Interviewer: Which surface of the target does the binder cover?

Designer: The target is an N-acetyltransferase domain-containing protein from Corynebacterium. The binder, a 72-residue miniprotein, lays its second and third helices across exposed strands and neighbouring proline-rich loops. All structures and binding outcomes here are computed predictions, not laboratory measurements.

Interviewer: The target sequence is: MSLTIVPATPAHFPAIIDVLVEAFVHDPGFARLIPQPDPQAKKLRALFDLQIHKQYAAFGNIDIAMDEEGSLVGVSLWDRPDGNHSLKDQVKLLPHLVHIFGVKTAHLVAAELHSARFHPKFPHWYLYVIATKESARGTGVGTELLGSGIARAGDEAIYLEATSTRAAQLYHRLGFVSLGYIPSNAEGPQELAMWRPPTLPTT

The starting binder is: MTKEELKELLKKKAEELSKKGYSFNQVMSQALAFVARILDKNAKDPKDEEKYLELFLEIVEYFEEEYEEKKK

This is the structural model for those sequences.
């Protein structure tokens, strides 16, 4: 399969959100964040819609994988190293989160603060989520999205949190090293903090 | 490895890279990976890795504080 990786435009956002919901509707990590029950994944969809429109469109990179027919088959969401958000920018999301989650917003904020503690304080790209459309799984979409993000990072570092042993093995082959498992009180798989150091120029 | 041994190892690696003319962020980012590889080789189960992650973050915070002081 020949894939093209390109930046998303707003016209792509509905399809991106569909792919993200399909990929994460049964994900244990998001299941712990989203108040349950969430029939038809309405709250999960609202969260991704908010993140795409109010966070990643302006402050991140949204990459999409397109197949030979021009169909969107994958997406990755990246935080930029210089896209550091002021507290003011983060607080602007809070009313939207309260609208979606009500009082349970405190839980999401606590989870975000917990995760932020484990980001190295040096400049880095952050791969927040990566997803492949179910119909295109096993065709190399994830590898192509990762490769594109790694090439864009160039000599800059990358941080991510691997959610499975299989994902961690792929990241190791791509030059990531393990920093250790993130402490969690919740049941289920722990996330593995991983770091890809920059390539140093020859001196 | 003890916390002090890891700090000394990181310091030595950072000094080595600094002599090659890399920027502070390049030096510290690469030194971070060097220490992480050593910790990863020493971790035998997930609970050991949790201990190493917390220790690692303490060491990073220590050097970030030194970096901020030098910028003043």
């Amino acid at each position: 399969m020949s894939l093209t990786i390109v930046p998303a435009t707003p016209a792509h956002f509905p399809a991106i959100i569909d792919v993200l919901v399909e990929a994460f509707v049964h994900d244990p990590g998001f299941a712990r964040l989203i108040p349950q029950p969430d029939p038809q994944a309405k709250k999960l969809r609202a969260l991704f819609d908010l993140q795409i429109h109010k966070q990643y469109a302006a402050f991140g990179n949204i990459d999409i994988a397109m197949d030979e027919e021009g169909s969107l088959v994958g997406v990755s969401l990246w935080d930029r190293p210089d896209g550091n958000h002021s507290l003011k920018d983060q607080v602007k999301l809070l009313p939207h989160l309260v609208h979606i989650f009500g009082v349970k917003t405190a839980h999401l904020v606590a989870a975000e603060l917990h995760s932020a503690r484990f980001h190295p304080k040096f400049p880095h790209w952050y791969l927040y989520v990566i997803a492949t459309k179910e119909s295109a799984r096993g065709t190399g979409v994830g590898t192509e999205l990762l490769g594109s993000g790694i090439a864009r990072a160039g000599d800059e570092a990358i941080y991510l949190e691997a959610t499975s042993t299989r994902a961690a093995q792929l990241y190791h082959r791509l030059g990531f090293v393990s920093l250790g498992y993130i402490p969690s009180n919740a049941e289920g798989p722990q996330e593995l903090a991983m770091w890809r150091p920059p390539t140093l120029p020859t001196t | 490895m003890t916390k002090e041994e890891l700090k000394e190892l990181l310091k030595k690696k950072a000094e080595e890279l600094s002599k090659k003319g890399y920027s502070f962020n390049q030096v510290m980012s690469q030194a971070l990976a060097f220490v992480a590889r050593i910790l990863d080789k020493n971790a035998k189960d997930p609970k050991d890795e949790e201990k190493y992650l917390e220790l690692f973050l303490e060491i990073v915070e220590y050097f970030e504080e030194e970096y901020e002081e030098k910028k003043k």

Each step changes the best binder so far, the baseline. Is S to G at position 29 likely to harm binding?

Designer: No, it is predicted to help, and it enters the baseline. On the second helix, serine rests against target W195 and P198. Glycine gives up that packing but keeps the backbone hydrogen bond to W195. Removing the side chain may let the helix sit more comfortably.

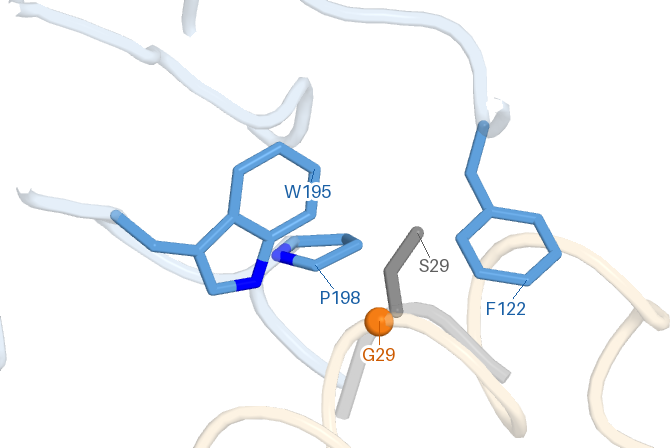
S to G at position 29, with the old residue gray, the new one orange, and target F122, W195 and P198 blue. Dashes in these pictures mark polar contacts in a single prediction; the discussion ignores those that don't recur across predictions.

Interviewer: With Q to M at position 26 and R to M at position 37, does it bind less or more avidly?

Designer: Far less avidly, by prediction. In the baseline, these second-helix residues meet target L200 and V177 respectively. The variant cannot be placed reliably, so neither methionine can be singled out.

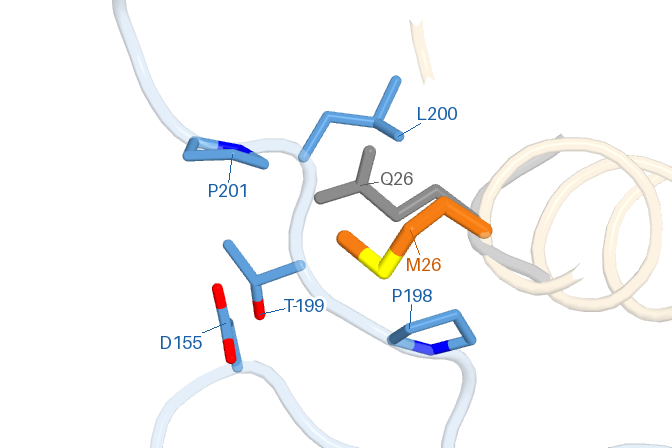
Q to M at position 26, near target D155, P198 and L200.

Interviewer: Would Q to F at position 30 mature affinity?

Designer: No, it sharply erodes predicted affinity. Glutamine lies against target P197 and L200 and hydrogen-bonds to the P198 backbone. The variant has no dependable placement, but a phenyl ring cannot make that bond and may be too bulky.

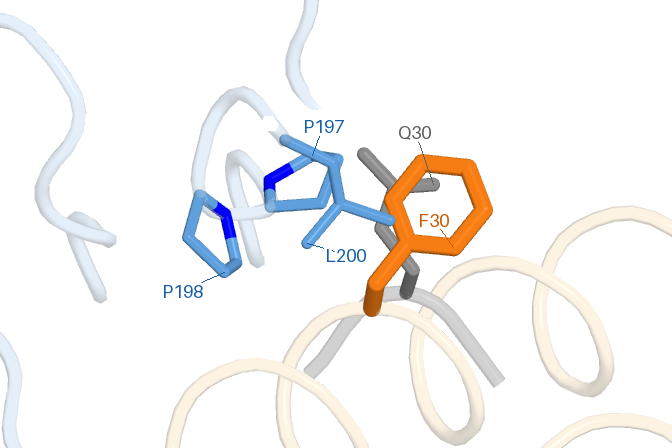
Q to F at position 30, beside target P197, P198 and L200.

Interviewer: Is A to K at position 36 worse than the baseline?

Designer: Yes, modelled binding is worse. Alanine only grazes the target strand, whereas lysine contacts V177 and L179 and hydrogen-bonds to the S178 backbone. However, losses elsewhere include binder G29's bond to target W195 and binder Q30's contact with target P197. The longer side chain may displace the second helix.

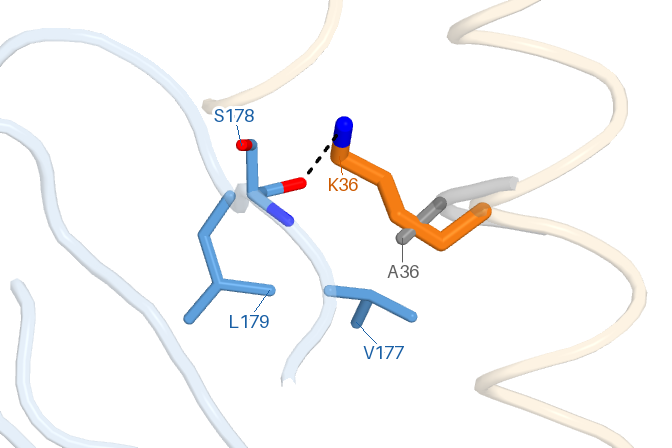
A to K at position 36, alongside target V177, S178 and L179.

Interviewer: Is binding impaired by L to V at position 17, L to A at position 53 and E to M at position 54?

Designer: Yes, severely in the prediction, with no clear docking arrangement. Binder L17 and E54 hardly reach the target, but L53, on the third helix, nestles among target F118, L179, G180 and I182. Losing that hydrophobic filling is the likeliest cause, though it isn't isolated.

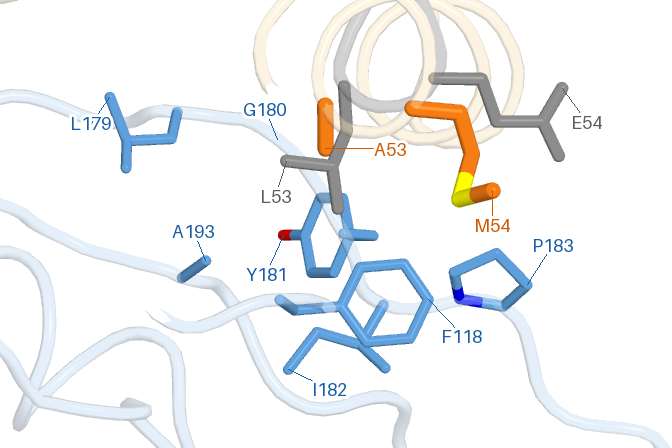
L to A at position 53 and E to M at position 54, near target F118, L179, I182 and P183.

Interviewer: What is the predicted consequence of L to I at position 17?

Designer: Decline. This first-helix leucine just brushes target L200, and isoleucine makes no lasting contact. So small a difference doesn't explain the result.

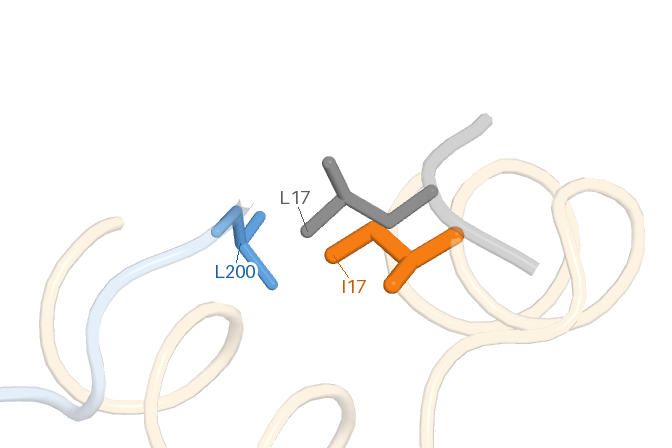
L to I at position 17, with target L200.

Interviewer: Is Y to D at position 22 likely to be harmful?

Designer: Yes, it is predicted to be very harmful. From a binder loop, tyrosine leans on target L200 and P201. A short, charged aspartate probably suits that nonpolar patch poorly, although the variant's placement is too uncertain to tell.

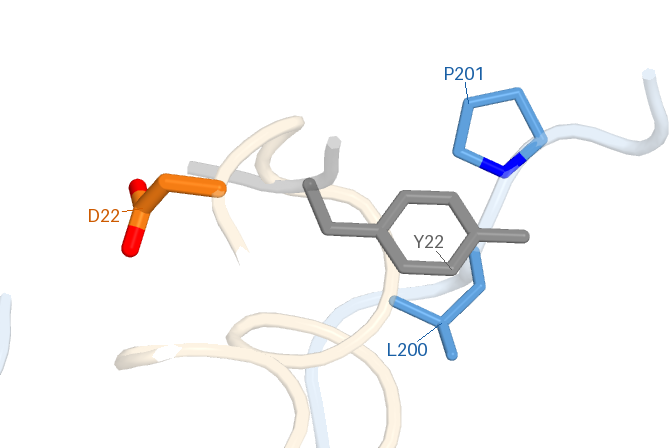
Y to D at position 22, overlaid on the earlier pose beside target L200 and P201.

Interviewer: Take F to Y at position 24, Q to M at position 30 and A to V at position 33. Is binding less or more avid?

Designer: Much less avid, as modelled, and no trustworthy complex emerges. In the baseline, binder F24 meets target F122, while binder Q30 and A33 both meet target P197. Methionine cannot replace glutamine's hydrogen bond, and valine may crowd the proline, but their effects are inseparable from the tyrosine's.

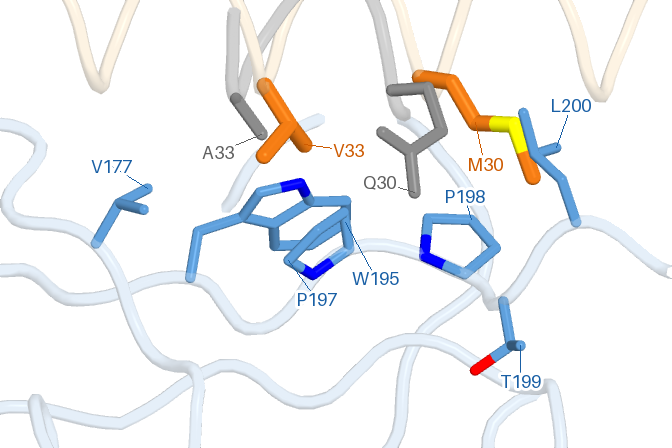
A to V at position 33 and Q to M at position 30, overlaid on the earlier pose near target P197, P198 and L200.

Interviewer: Would D to T at position 40 count as affinity maturation?

Designer: No, predicted affinity stays about flat, so aspartate remains. It skims target H172 and S178 from the second helix. Threonine sits more firmly against S178, apparently to little effect.

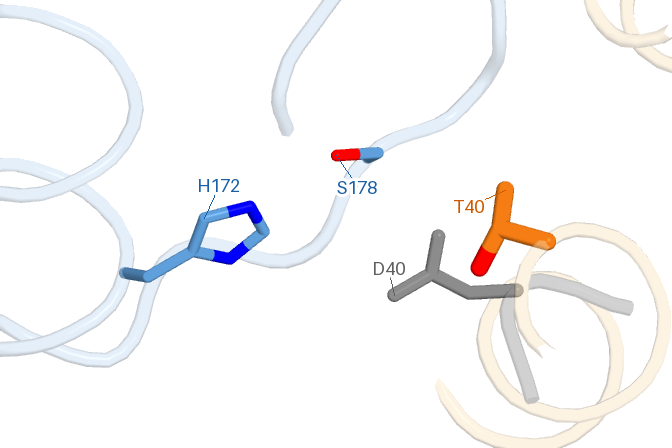
D to T at position 40, beside target H172 and S178.

Interviewer: Is the binder worse with Q to N at position 30, E to K at position 49 and E to Q at position 50?

Designer: No, it is predicted to bind better, and all three carry forward. Asparagine preserves the bond to target P198's backbone. On the third helix, lysine lies against target Y181 as glutamate does, and glutamine keeps the hydrogen bond to target Q190 while adding contact with Y181 and P183. That packing or the reduced negative charge could help, but the credit is shared.

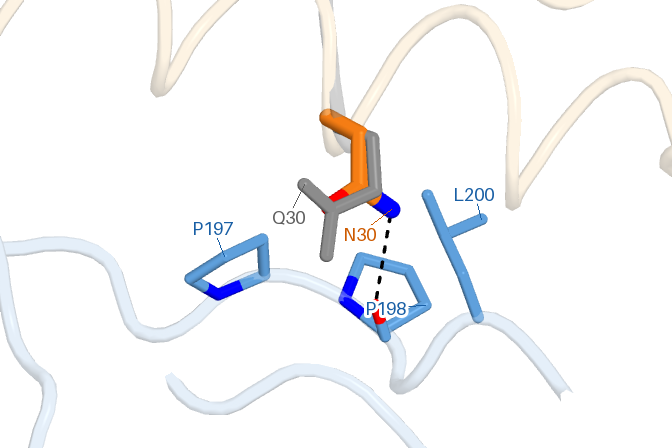
Q to N at position 30, beside target P197, P198 and L200.

Interviewer: Does Y to T at position 52 impair binding?

Designer: Not at all; predicted binding is enhanced, and threonine stays. Tyrosine has no consistent target contact, and threonine only grazes target L179. However, binder K49 and L53 gain backbone-to-backbone hydrogen bonds with target Y181 and L179, and binder F56 reaches target P120. Some second-helix contacts disappear, including the bond to target W195. The smaller residue may let the third helix settle against the strand.

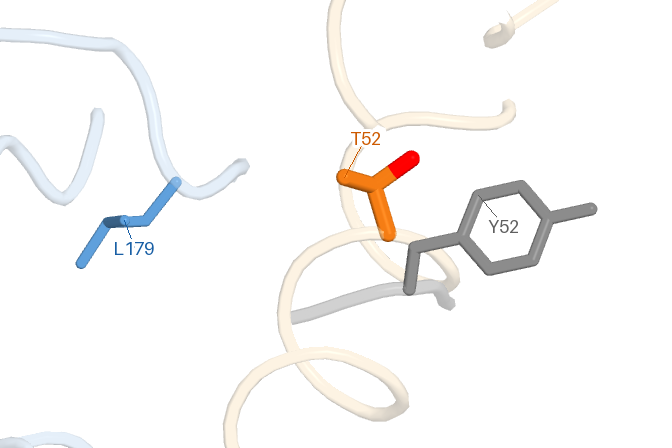
Y to T at position 52, with target L179.

Interviewer: What effect is expected from P to L at position 46?

Designer: None. Early in the third helix, leucine makes fuller contact with target Y181 than proline does, and binder E61 reaches target K121. Computed binding still stays about level, so the baseline keeps proline.

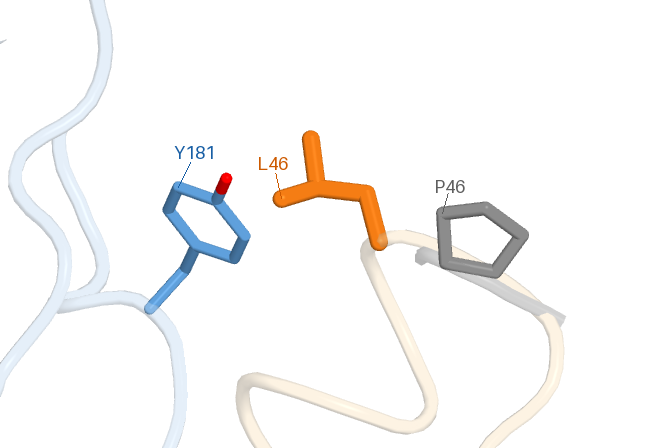
P to L at position 46 beside target Y181, with the old binder overlaid on the new pose.

Interviewer: Are A to L at position 33, K to A at position 49 and F to L at position 56 likely to do harm?

Designer: Yes, the predicted harm is large, leaving the binder's location uncertain. The original residues meet target P197, Y181, and P120 with L179, respectively. Crowding at the first site or lost packing at the others could be responsible.

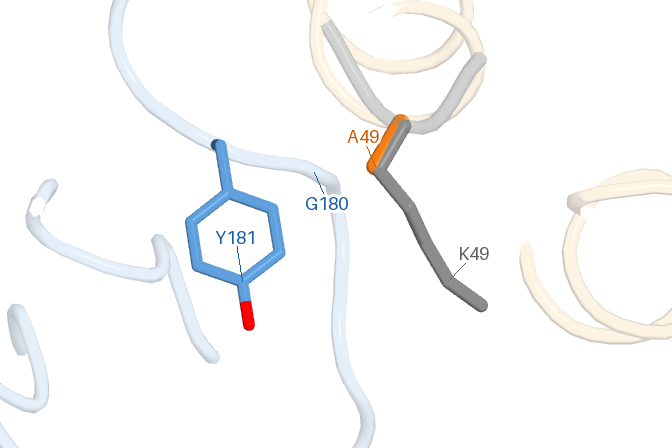
K to A at position 49, beside target G180 and Y181.

Interviewer: Does D to M at position 40 make binding less or more avid?

Designer: Less avid, by prediction. Either residue contacts target S178. Elsewhere, the second helix regains some contacts, while binder F56 and L57 lose target P120 and binder V60 loses target K121. That exchange may be unfavorable.

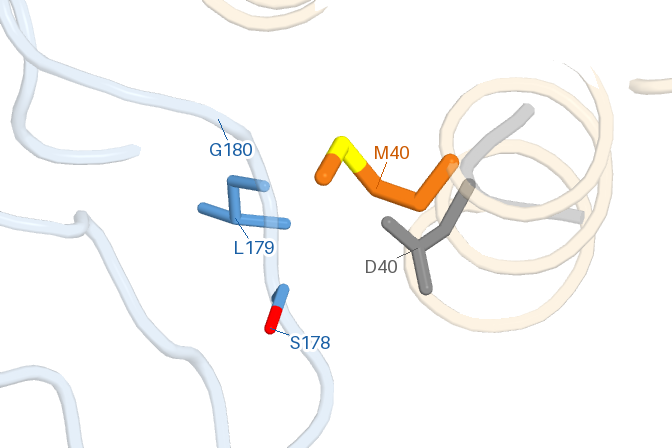
D to M at position 40, near target S178, L179 and G180.

Interviewer: Would L to I at position 10, D to M at position 40 and E to K at position 68 together mature affinity?

Designer: Yes, predicted affinity rises, and all three join the baseline. Methionine now reaches target L179 as well as S178, while binder Q26 gains target P198 and binder E61 gains target K121. Positions 10 and 68, on the first and third helices, make no sustained target contact before or after. Since methionine alone does worse, one or both companions seem to matter, in a way the contacts don't reveal.

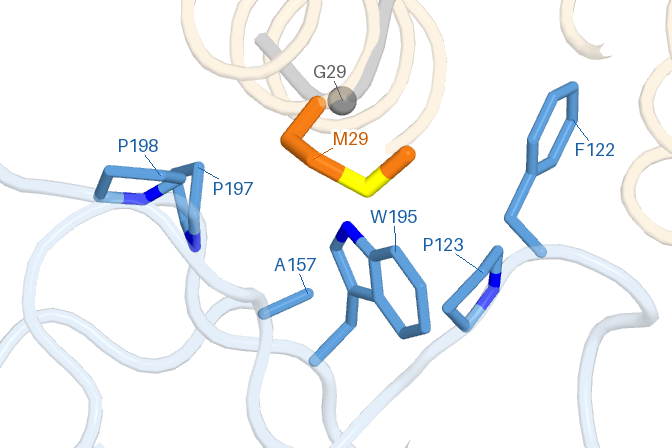
G to M at position 29, near target F122, W195 and P198.

Interviewer: And the next step?

Designer: That order needs correcting: one step falls between methionine alone and that trio, on the baseline that still has D40. It combines Y to I at position 22, G to M at position 29 and E to H at position 64, and its predicted binding is worse. Isoleucine keeps contact with target P201 but loses L200 and tyrosine's hydrogen bond. Methionine presses on target F122, W195 and P198, which glycine only skims, and histidine retains target K121. Lost anchoring or crowding may contribute, and none of these is kept. The baseline therefore moves on with I10, M40 and K68.

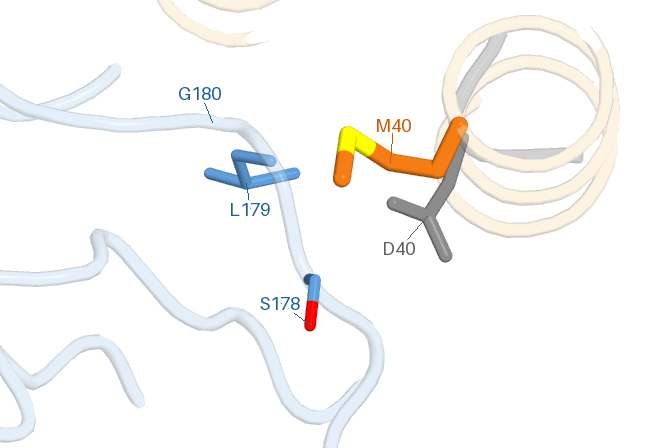
D to M at position 40 in the combined variant, near target S178, L179 and G180.

Interviewer: Is binding impaired by P to L at position 46 with E to I at position 54?

Designer: No, it is enhanced in the prediction, and both are kept. Proline and glutamate scarcely reach the target, whereas leucine meets target Y181 and Q190 and isoleucine meets target F118. Binder M40 also gains target G180. Leucine alone is neutral on an earlier baseline, so isoleucine's hydrophobic contact may matter, though it isn't isolated.

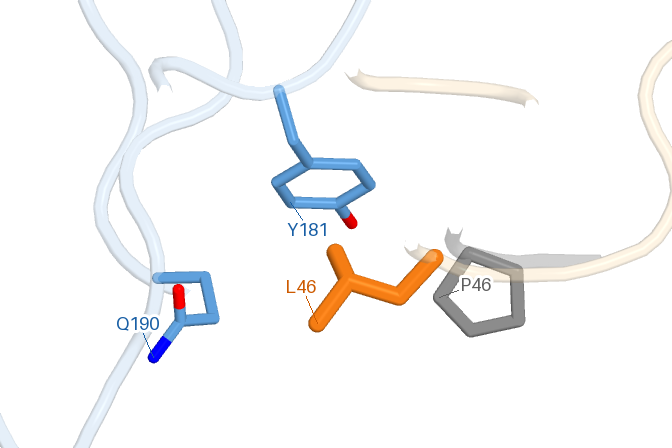
P to L at position 46, beside target Y181 and Q190.

Interviewer: What verdict describes the prediction for K to D at position 12, Q to K at position 26 and R to K at position 37?

Designer: Decline. Position 12 stays off the interface, and position 37 keeps target V177. Binder K26 forms a salt bridge with target D155 but lacks glutamine's bond to the T199 backbone, and binder L53 loses its backbone bond to target L179. An exposed charge pair may not repay those losses.

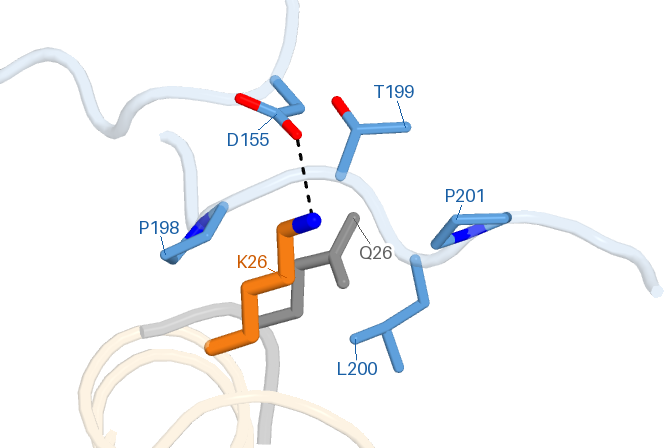
Q to K at position 26, near target D155, T199 and L200.

Interviewer: Which design is best overall?

Designer: The baseline with L46 and I54, which has a confidently modelled interface and far better predicted binding than the start. Its sequence is: MTKEELKELIKKKAEELSKKGYSFNQVMGNALAFVARILMKNAKDLKDKQKTLILFLEIVEYFEEEYKEKKK

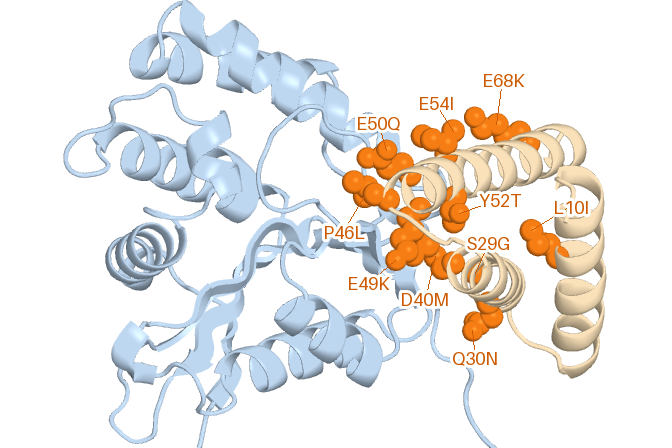
The final complex, with the target pale blue, the binder pale orange and side chains that differ from the start as orange spheres.

Interviewer: What does this target want from a binder?

Designer: The predictions favor a hydrophobic third-helix face, with binder L53, I54, F56 and L57 covering the patch around target F118, P120 and L179. Binder L46, K49 and Q50 supply side chains long enough to rest against target Y181, and acidic E61 pairs with target K121.

Along the target loop from P197 to P201, they favor binder tyrosine at 22 and amides at 26 and 30, which combine packing with hydrogen bonds to the target backbone. Small residues suit binder positions 29, 36 and 52, and probably 33, while methionine at 40 depends on its company.

They argue against replacing those loop-facing hydrogen-bond donors with nonpolar groups, shrinking binder L53, or adding bulk where the second helix runs close, although much of that evidence comes from combined changes.